User: My target is a transcriptional regulator from Ferrovum, possibly a single domain of it: MKPILLAYLRTLSVSQKDELAHACNTSIGYIRKACSKGQLLSPERCVLIEQISQGVVTRKDLRPDDWHLIWPEKKQDWSMPLTQGSTN

My starting binder is this nanobody: QVQLVESGGGLVQPGGSLRLSCAASGFSISNYLMNWYRQVPGQGLEWVTSIDDDLDTFYADSVKGRFTVSRDNPKSTVSLQMNSLKPEDTGVYYCMALEKNSFGKNHWGQGTQVTVSS

A model of the two together, with the target as the first chain:
């Protein structure tokens, strides 16, 4: 588990942490325990965290060893994400 | 107008050092998580380090012990001291400000090139 997730969680209020965890069908306690034990979050949860965080925490951050096997289409997203949110 | 501008990039030999700076204008960085990312050729964007408003620091394993992040809120600047540089540190380094209590509202700089050439 990458430290960026822990850093991002520090930017959230208590209620926002709960919102994030509920959106991921889990609890904040589970997420924190997974981080402390170095456990991977499911691919679904990685996508949800990336979406909720607006790209601050990415699937690559959460699964550094196998993200390219799960999401091979994301290999071409190596450029700066300056306008990714605004181009939708 | 909100803007982040990185500077201090350049060409350096392996084992060398560089100090990057990120200057913010149009907003106060006091309540932001300040971040450095890098874009490595042929790779995705990679998180490097963060420093929060309480001055706690976070580092990617690949840079821990070699890089030091700091911030100067009165001057609206963030610095990245990079020591013991390696060819794999080559990339474009971006500063990013993450607003608290926003679920990830953020501002990005334009980037500064760092090249470590053997």
């Amino acid at each position: 588990m990458k430290p960026i997730l822990l850093a991002y969680l520090r930017t959230l209020s208590v209620s926002q942490k709960d919102e994030l965890a509920h959106a991921c069908n889990t609890s904040i306690g589970y997420i924190r325990k997974a981080c402390s034990k170095g456990q991977l979050l499911s691919p679904e949860r990685c996508v949800l965290i990336e979406q909720i965080s607006q790209g601050v925490v990415t699937r690559k951050d959460l699964r550094p060893d196998d993200w390219h096997l799960i999401w091979p289409e994301k290999k071409q997203d190596w450029s700066m994400p300056l306008t990714q949110g605004s181009t939708n | 107008q909100v803007q982040l501008v990185e500077s201090g990039g350049g060409l350096v030999q392996p084992g060398g050092s560089l100090r990057l700076s990120c200057a913010a204008s149009g907003f106060s960085i006091s309540n932001y998580l300040m971040n450095w990312y890098r874009q490595v050729p042929g790779q995705g964007l990679e998180w490097v380090t963060s420093i929060d408003d309480d001055l706690d620091t976070f580092y990617a394993d690949s840079v821990k012990g070699r890089f030091t992040v700091s911030r100067d809120n009165p001057k609206s600047t963030v610095s990245l001291q990079m020591n013991s540089l390696k060819p794999e540190d080559t990339g474009v380094y971006y500063c990013m400000a993450l607003e608290k209590n926003s679920f990830g509202k953020n501002h990005w700089g334009q980037g500064t090139q760092v090249t470590v050439s053997s």

Where does it sit?

Advisor: Its CDR2 loop lies by the target helix carrying A7 and R10, while CDR3 reaches across target Y8, T11 and Q16 toward I52 and V56. Numbering is sequential along each chain, not an antibody scheme. All structures and outcomes here are computed predictions, plausible but untested by experiment.

User: The first round is D56N/N101D/S102V. Binder D56 forms a salt bridge with target R10, N101 hydrogen-bonds to target T11, S13 and Q16, and S102 grazes the surface. Tell me if this compromises predicted binding.

Advisor: Yes, predicted binding is compromised, so the start remains the running best. The variant has no reliable placement. Losing the charge pairing with target R10 may contribute, but the substitutions cannot be separated.

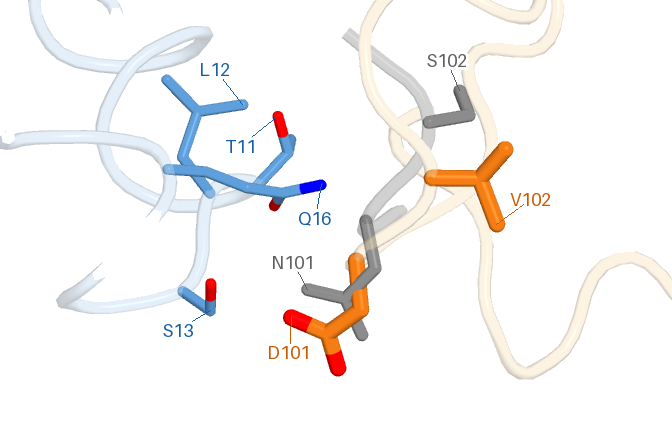
N101D and S102V, with old side chains in gray, new ones in orange, and target T11, L12, S13 and Q16 in blue. Here and below, any dashes link polar atoms that lie close in one sampled model; some don't hold up in repeat predictions, and the text doesn't count them.

User: Binder L33 rests on target A7 and T11, and F103 on target L12, Q16, E19 and I52. Does L33Q/F103N reduce the binder's modelled hold?

Advisor: Yes, the predicted hold is greatly reduced, and no dependable pose emerges. Both substitutions turn hydrophobic side chains into amides, which probably cover these patches poorly.

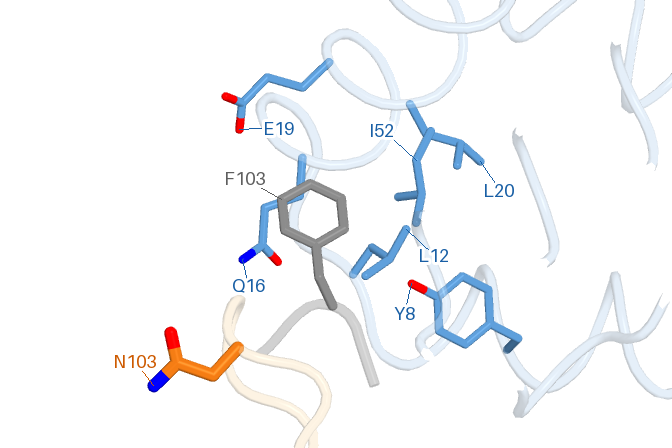
F103N overlaid on the earlier pose, among target Y8, L12, Q16, E19 and I52.

User: Binder F58 lies against target P3, A7 and R10, while G104 skims target S53 and its neighbours. Is F58P/G104R worth synthesizing, judging by predicted binding?

Advisor: No, it is expected to bind far worse. Its placement is uncertain. Proline removes an aromatic face and may distort the strand, and arginine could be hard to accommodate too.

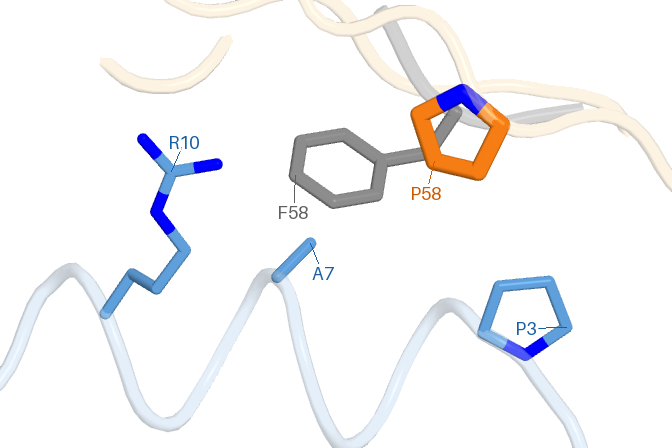
F58P beside target P3, A7 and R10.

User: L33S/G104F shrinks the leucine on target A7 and T11 and enlarges that lightly touching glycine. Does it retain, exceed or fall short of the computed binding of the running best?

Advisor: It exceeds it in the prediction and becomes the running best. S33 only brushes target T11, while F104 settles on target S53 and Q54. Elsewhere, binder D54 gains a salt bridge to target R10, and binder F58 and W108 reach target L6 and Q84, respectively. The benefit may come from a small resettling of the interface, and neither substitution can be credited alone.

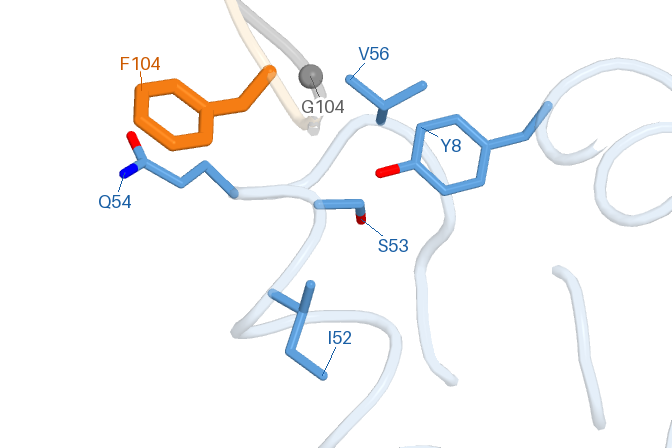
G104F near target Y8, S53, Q54 and V56.

User: Binder N101 hydrogen-bonds through its backbone to target T11 and Q16. Would N101G be expected to compromise the hold?

Advisor: Yes, the modelled hold weakens. Glycine keeps those bonds, though binder W108 loses contact with target Q84. The local contacts don't explain the drop; a more flexible loop is one possibility.

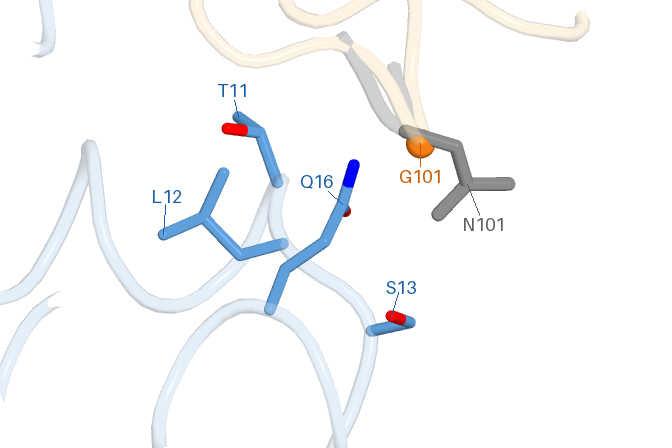
N101G alongside target T11, L12, S13 and Q16.

User: Binder D56 pairs with target R10, and F103 nestles between target L12 and I52. Is D56E/F103I predicted to bind worse?

Advisor: Yes, far worse by prediction, with no trustworthy pose. Glutamate keeps the charge but lengthens the reach, and branched isoleucine cannot mimic a flat ring. Either might spoil the fit.

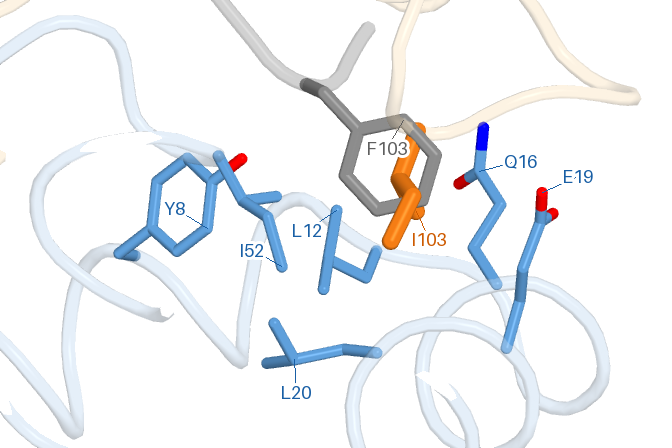
F103I among target Y8, L12, Q16, E19 and I52.

User: F103I/N106G combines that ring replacement with trimming binder N106, which just grazes target V56 and Q84. Tell me if it compromises modelled binding.

Advisor: Yes, predicted binding suffers badly, and the pose is again unresolved. The shared F103I is the natural suspect, suggesting that hydrophobicity alone is insufficient there, although it isn't tested by itself.

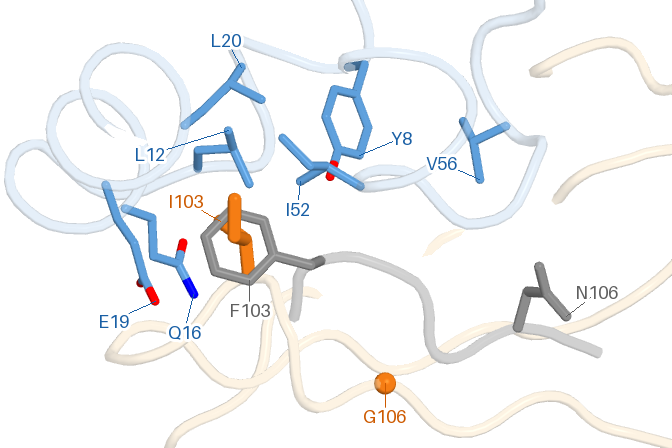
F103I and N106G with target Y8, L12, I52 and V56.

User: Binder S102 makes only glancing contact with target T11, L12 and Q16. Does S102T reduce the computed hold?

Advisor: No, the predicted hold becomes firmer, and S102T joins the running best. Threonine touches the same residues just as lightly, so contacts don't explain the gain. Its branching may steady the loop while preserving the hydroxyl.

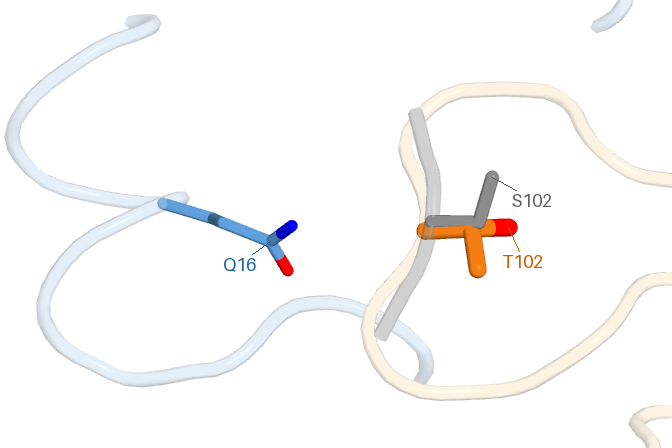
S102T next to target Q16.

User: Binder D56 bridges to target R10, F104 rests on target S53 and Q54, and N106 skims target V56 and T83. Does the expected binding of D56L/F104G/N106R make it worth synthesizing?

Advisor: Yes, likely worth it: predicted binding improves, making this the running best. R106 hydrogen-bonds to the backbone of target Q54 and lies against target V56. L56 still touches target R10 without the salt bridge, G104 makes little contact, and binder Y37 loses its bond to the target V56 backbone. Arginine's long reach plausibly offsets these losses, but its share isn't isolated.

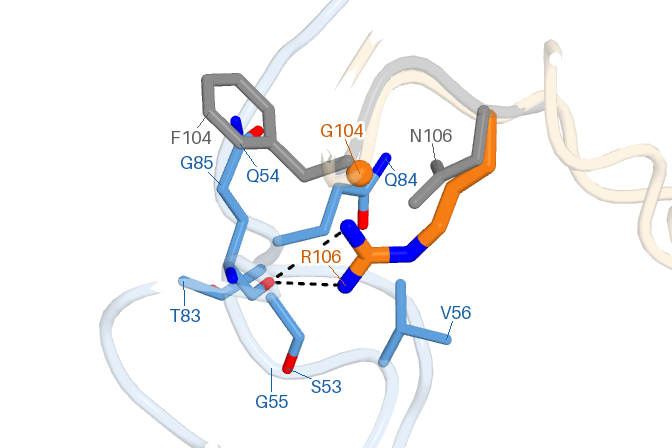
N106R and F104G by target S53, Q54, V56 and T83.

User: Binder D54 pairs with target R10, L56 leans on that same arginine, and T102 brushes target Q16 and Q54. How does D54Q/L56D/T102V compare with the running best?

Advisor: Its computed binding falls far short, with no reliable pose. Moving the negative charge could matter. So could losing the hydroxyl at binder position 102, since valine there also features in the first round's setback.

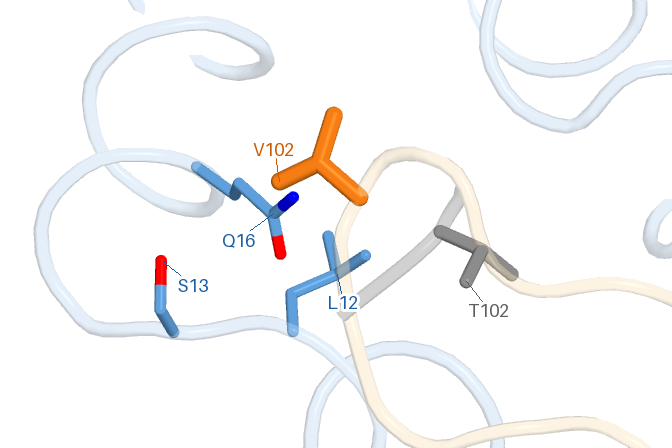
T102V overlaid on the earlier pose, near target L12, S13 and Q16.

User: Binder F103 contacts target L12, Q16, E19 and I52, and its backbone bonds to target Y8. Would F103Y compromise the modelled hold?

Advisor: Unlikely; the predicted hold stays about the same, and the running best keeps phenylalanine. Tyrosine sits similarly and hydrogen-bonds to target E19. The ring seems to be what counts, with the new bond perhaps only repaying the cost of shedding water.

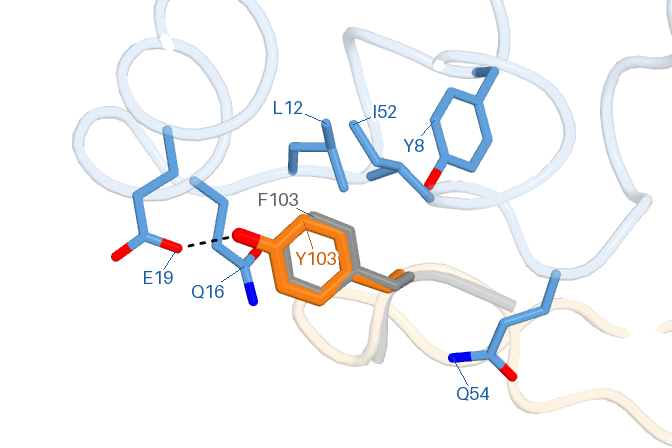
F103Y among target Y8, L12, Q16, E19 and I52.

User: Binder G104 lightly touches target S53, Q54 and V56, and K105 grazes target Q54, S86 and N88. Is G104S/K105D expected to bind worse?

Advisor: Yes, it is predicted to be much worse and cannot be placed with confidence. Such faint contacts don't explain that. Since position 104 accepts phenylalanine in an earlier design, I suspect the charge reversal, though serine could also alter the loop.

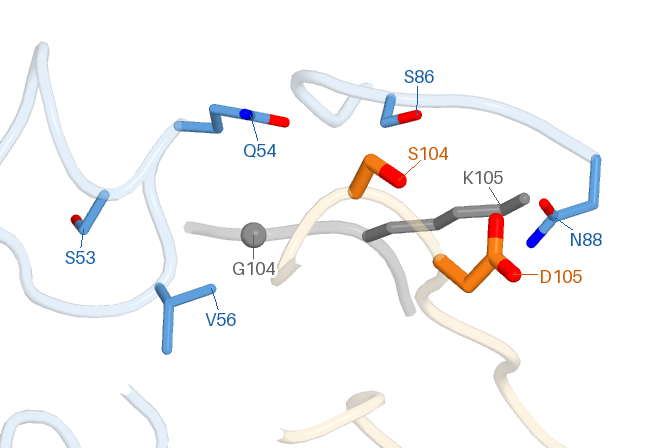
G104S and K105D overlaid on the earlier pose, by target S53, Q54, V56, S86 and N88.

User: Binder S33 brushes target T11, and binder K100 lies against it. Tell me if S33A/K100Y compromises computed binding.

Advisor: Yes, severely, according to the prediction. Y100 still meets target T11 and A33 grazes target A7, but binder L98 loses its packing against target Y8. The bulky ring may displace CDR3, though the alanine could share responsibility.

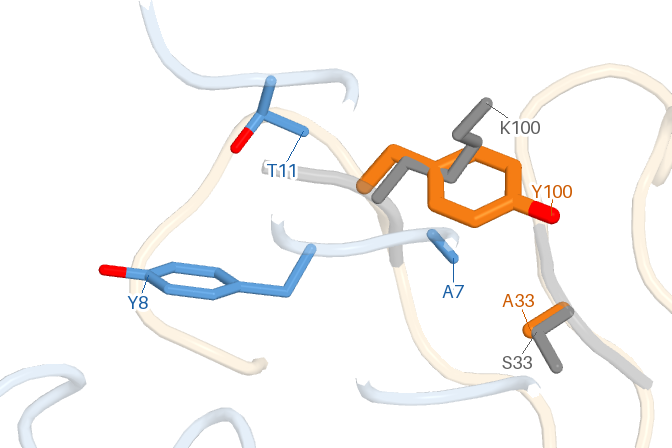
K100Y and S33A by target A7, Y8 and T11, with the old binder overlaid on the new pose.

User: Binder R106 bonds to the target Q54 backbone and covers target V56. Does R106Y reduce the modelled hold?

Advisor: Yes, the predicted hold drops sharply. Yet tyrosine keeps those interactions and adds target Q84, while the backbone of binder Q43 bonds to target K60. The contacts don't account for the loss; arginine's charge or flexibility may matter.

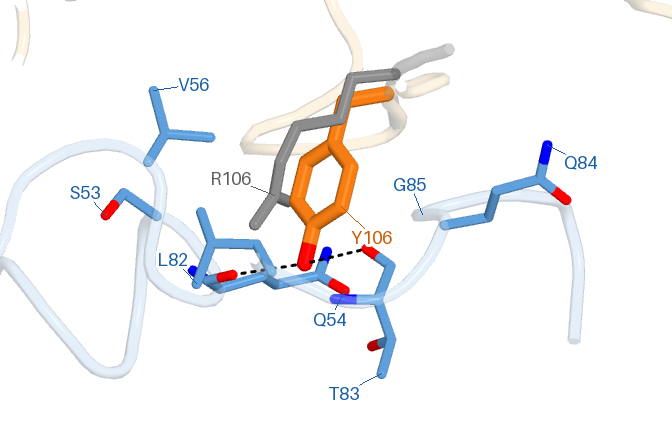
R106Y near target Q54, V56 and Q84.

User: Binder D52 forms a salt bridge with target R10, and F103 occupies the patch around target L12 and I52. Going by predicted binding, is D52E/F103S worth synthesizing?

Advisor: No, it is predicted to bind far worse, and no convincing pose appears. Serine would leave that patch uncovered, consistent with the other rounds that remove the ring, although the longer acid may contribute.

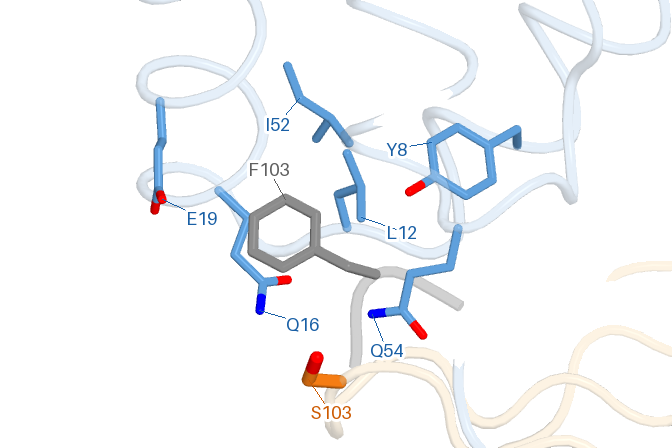
F103S overlaid on the earlier pose, among target Y8, L12, Q16, E19 and I52.

User: Binder D54 pairs with target R10, E99 has no lasting target contact, and N101 bonds to target T11, S13 and Q16. Does D54R/E99L/N101G retain, exceed or fall short of the running best's predicted binding?

Advisor: It roughly retains it in the model, so the running best stands. R54 puts a like charge near target R10, and G101 keeps the backbone bonds to target T11 and Q16 but loses S13. The D54 bridge therefore looks dispensable. The earlier cost of N101G may depend on context or be offset here.

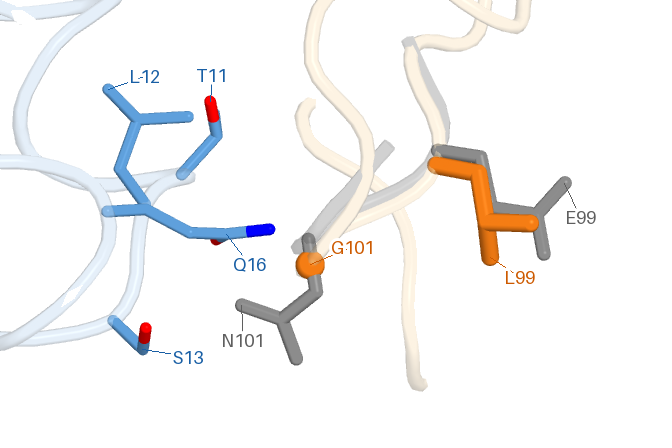
N101G and E99L with target T11, L12, S13 and Q16.

User: D54K/L56D/E99K changes binder D54 and L56, both contacting target R10, plus the unengaged E99. Is it expected to bind worse?

Advisor: No, about equally by prediction, and it isn't carried forward. Neither new lysine makes steady contact, and binder K100 leaves target T11, but D56 forms a salt bridge with target R10. One acid may stand in for the other. This also adds suspicion to T102V in the earlier round that moves this charge.

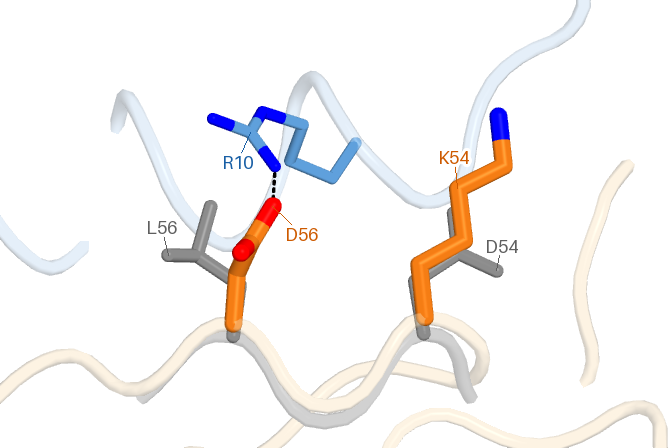
L56D and D54K beside target R10.

User: Which design is best overall, and what does this target want?

Advisor: The best carries L33S/D56L/S102T/N106R, with position 104 back at glycine. It has a confidently modelled interface and is predicted to bind far better than the start: QVQLVESGGGLVQPGGSLRLSCAASGFSISNYSMNWYRQVPGQGLEWVTSIDDDLLTFYADSVKGRFTVSRDNPKSTVSLQMNSLKPEDTGVYYCMALEKNTFGKRHWGQGTQVTVSS

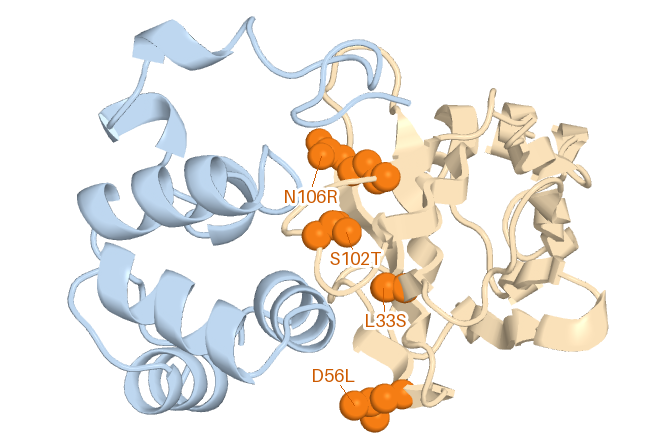
The final complex, with the target pale blue, the binder pale orange and side chains that differ from the start as orange spheres.

The predictions favor an aromatic ring, phenylalanine or tyrosine, at binder 103 against target L12, Q16 and I52. They favor threonine at 102, and arginine at 106 reaching target Q54 and V56. Binder L98, K100 and the backbone of 101 engage the region around target T11. Along the same helix, binder W47 and F58 supply aromatic packing, while target R10 pairs with binder D52, usually helped by an aspartate at 54 or 56.

They argue against tyrosine at binder 106 and against N101G on its own. With less certainty, because these substitutions come in combinations, avoid losing the rings at 58 and 103, or placing valine at 102, tyrosine at 100 or aspartate at 105.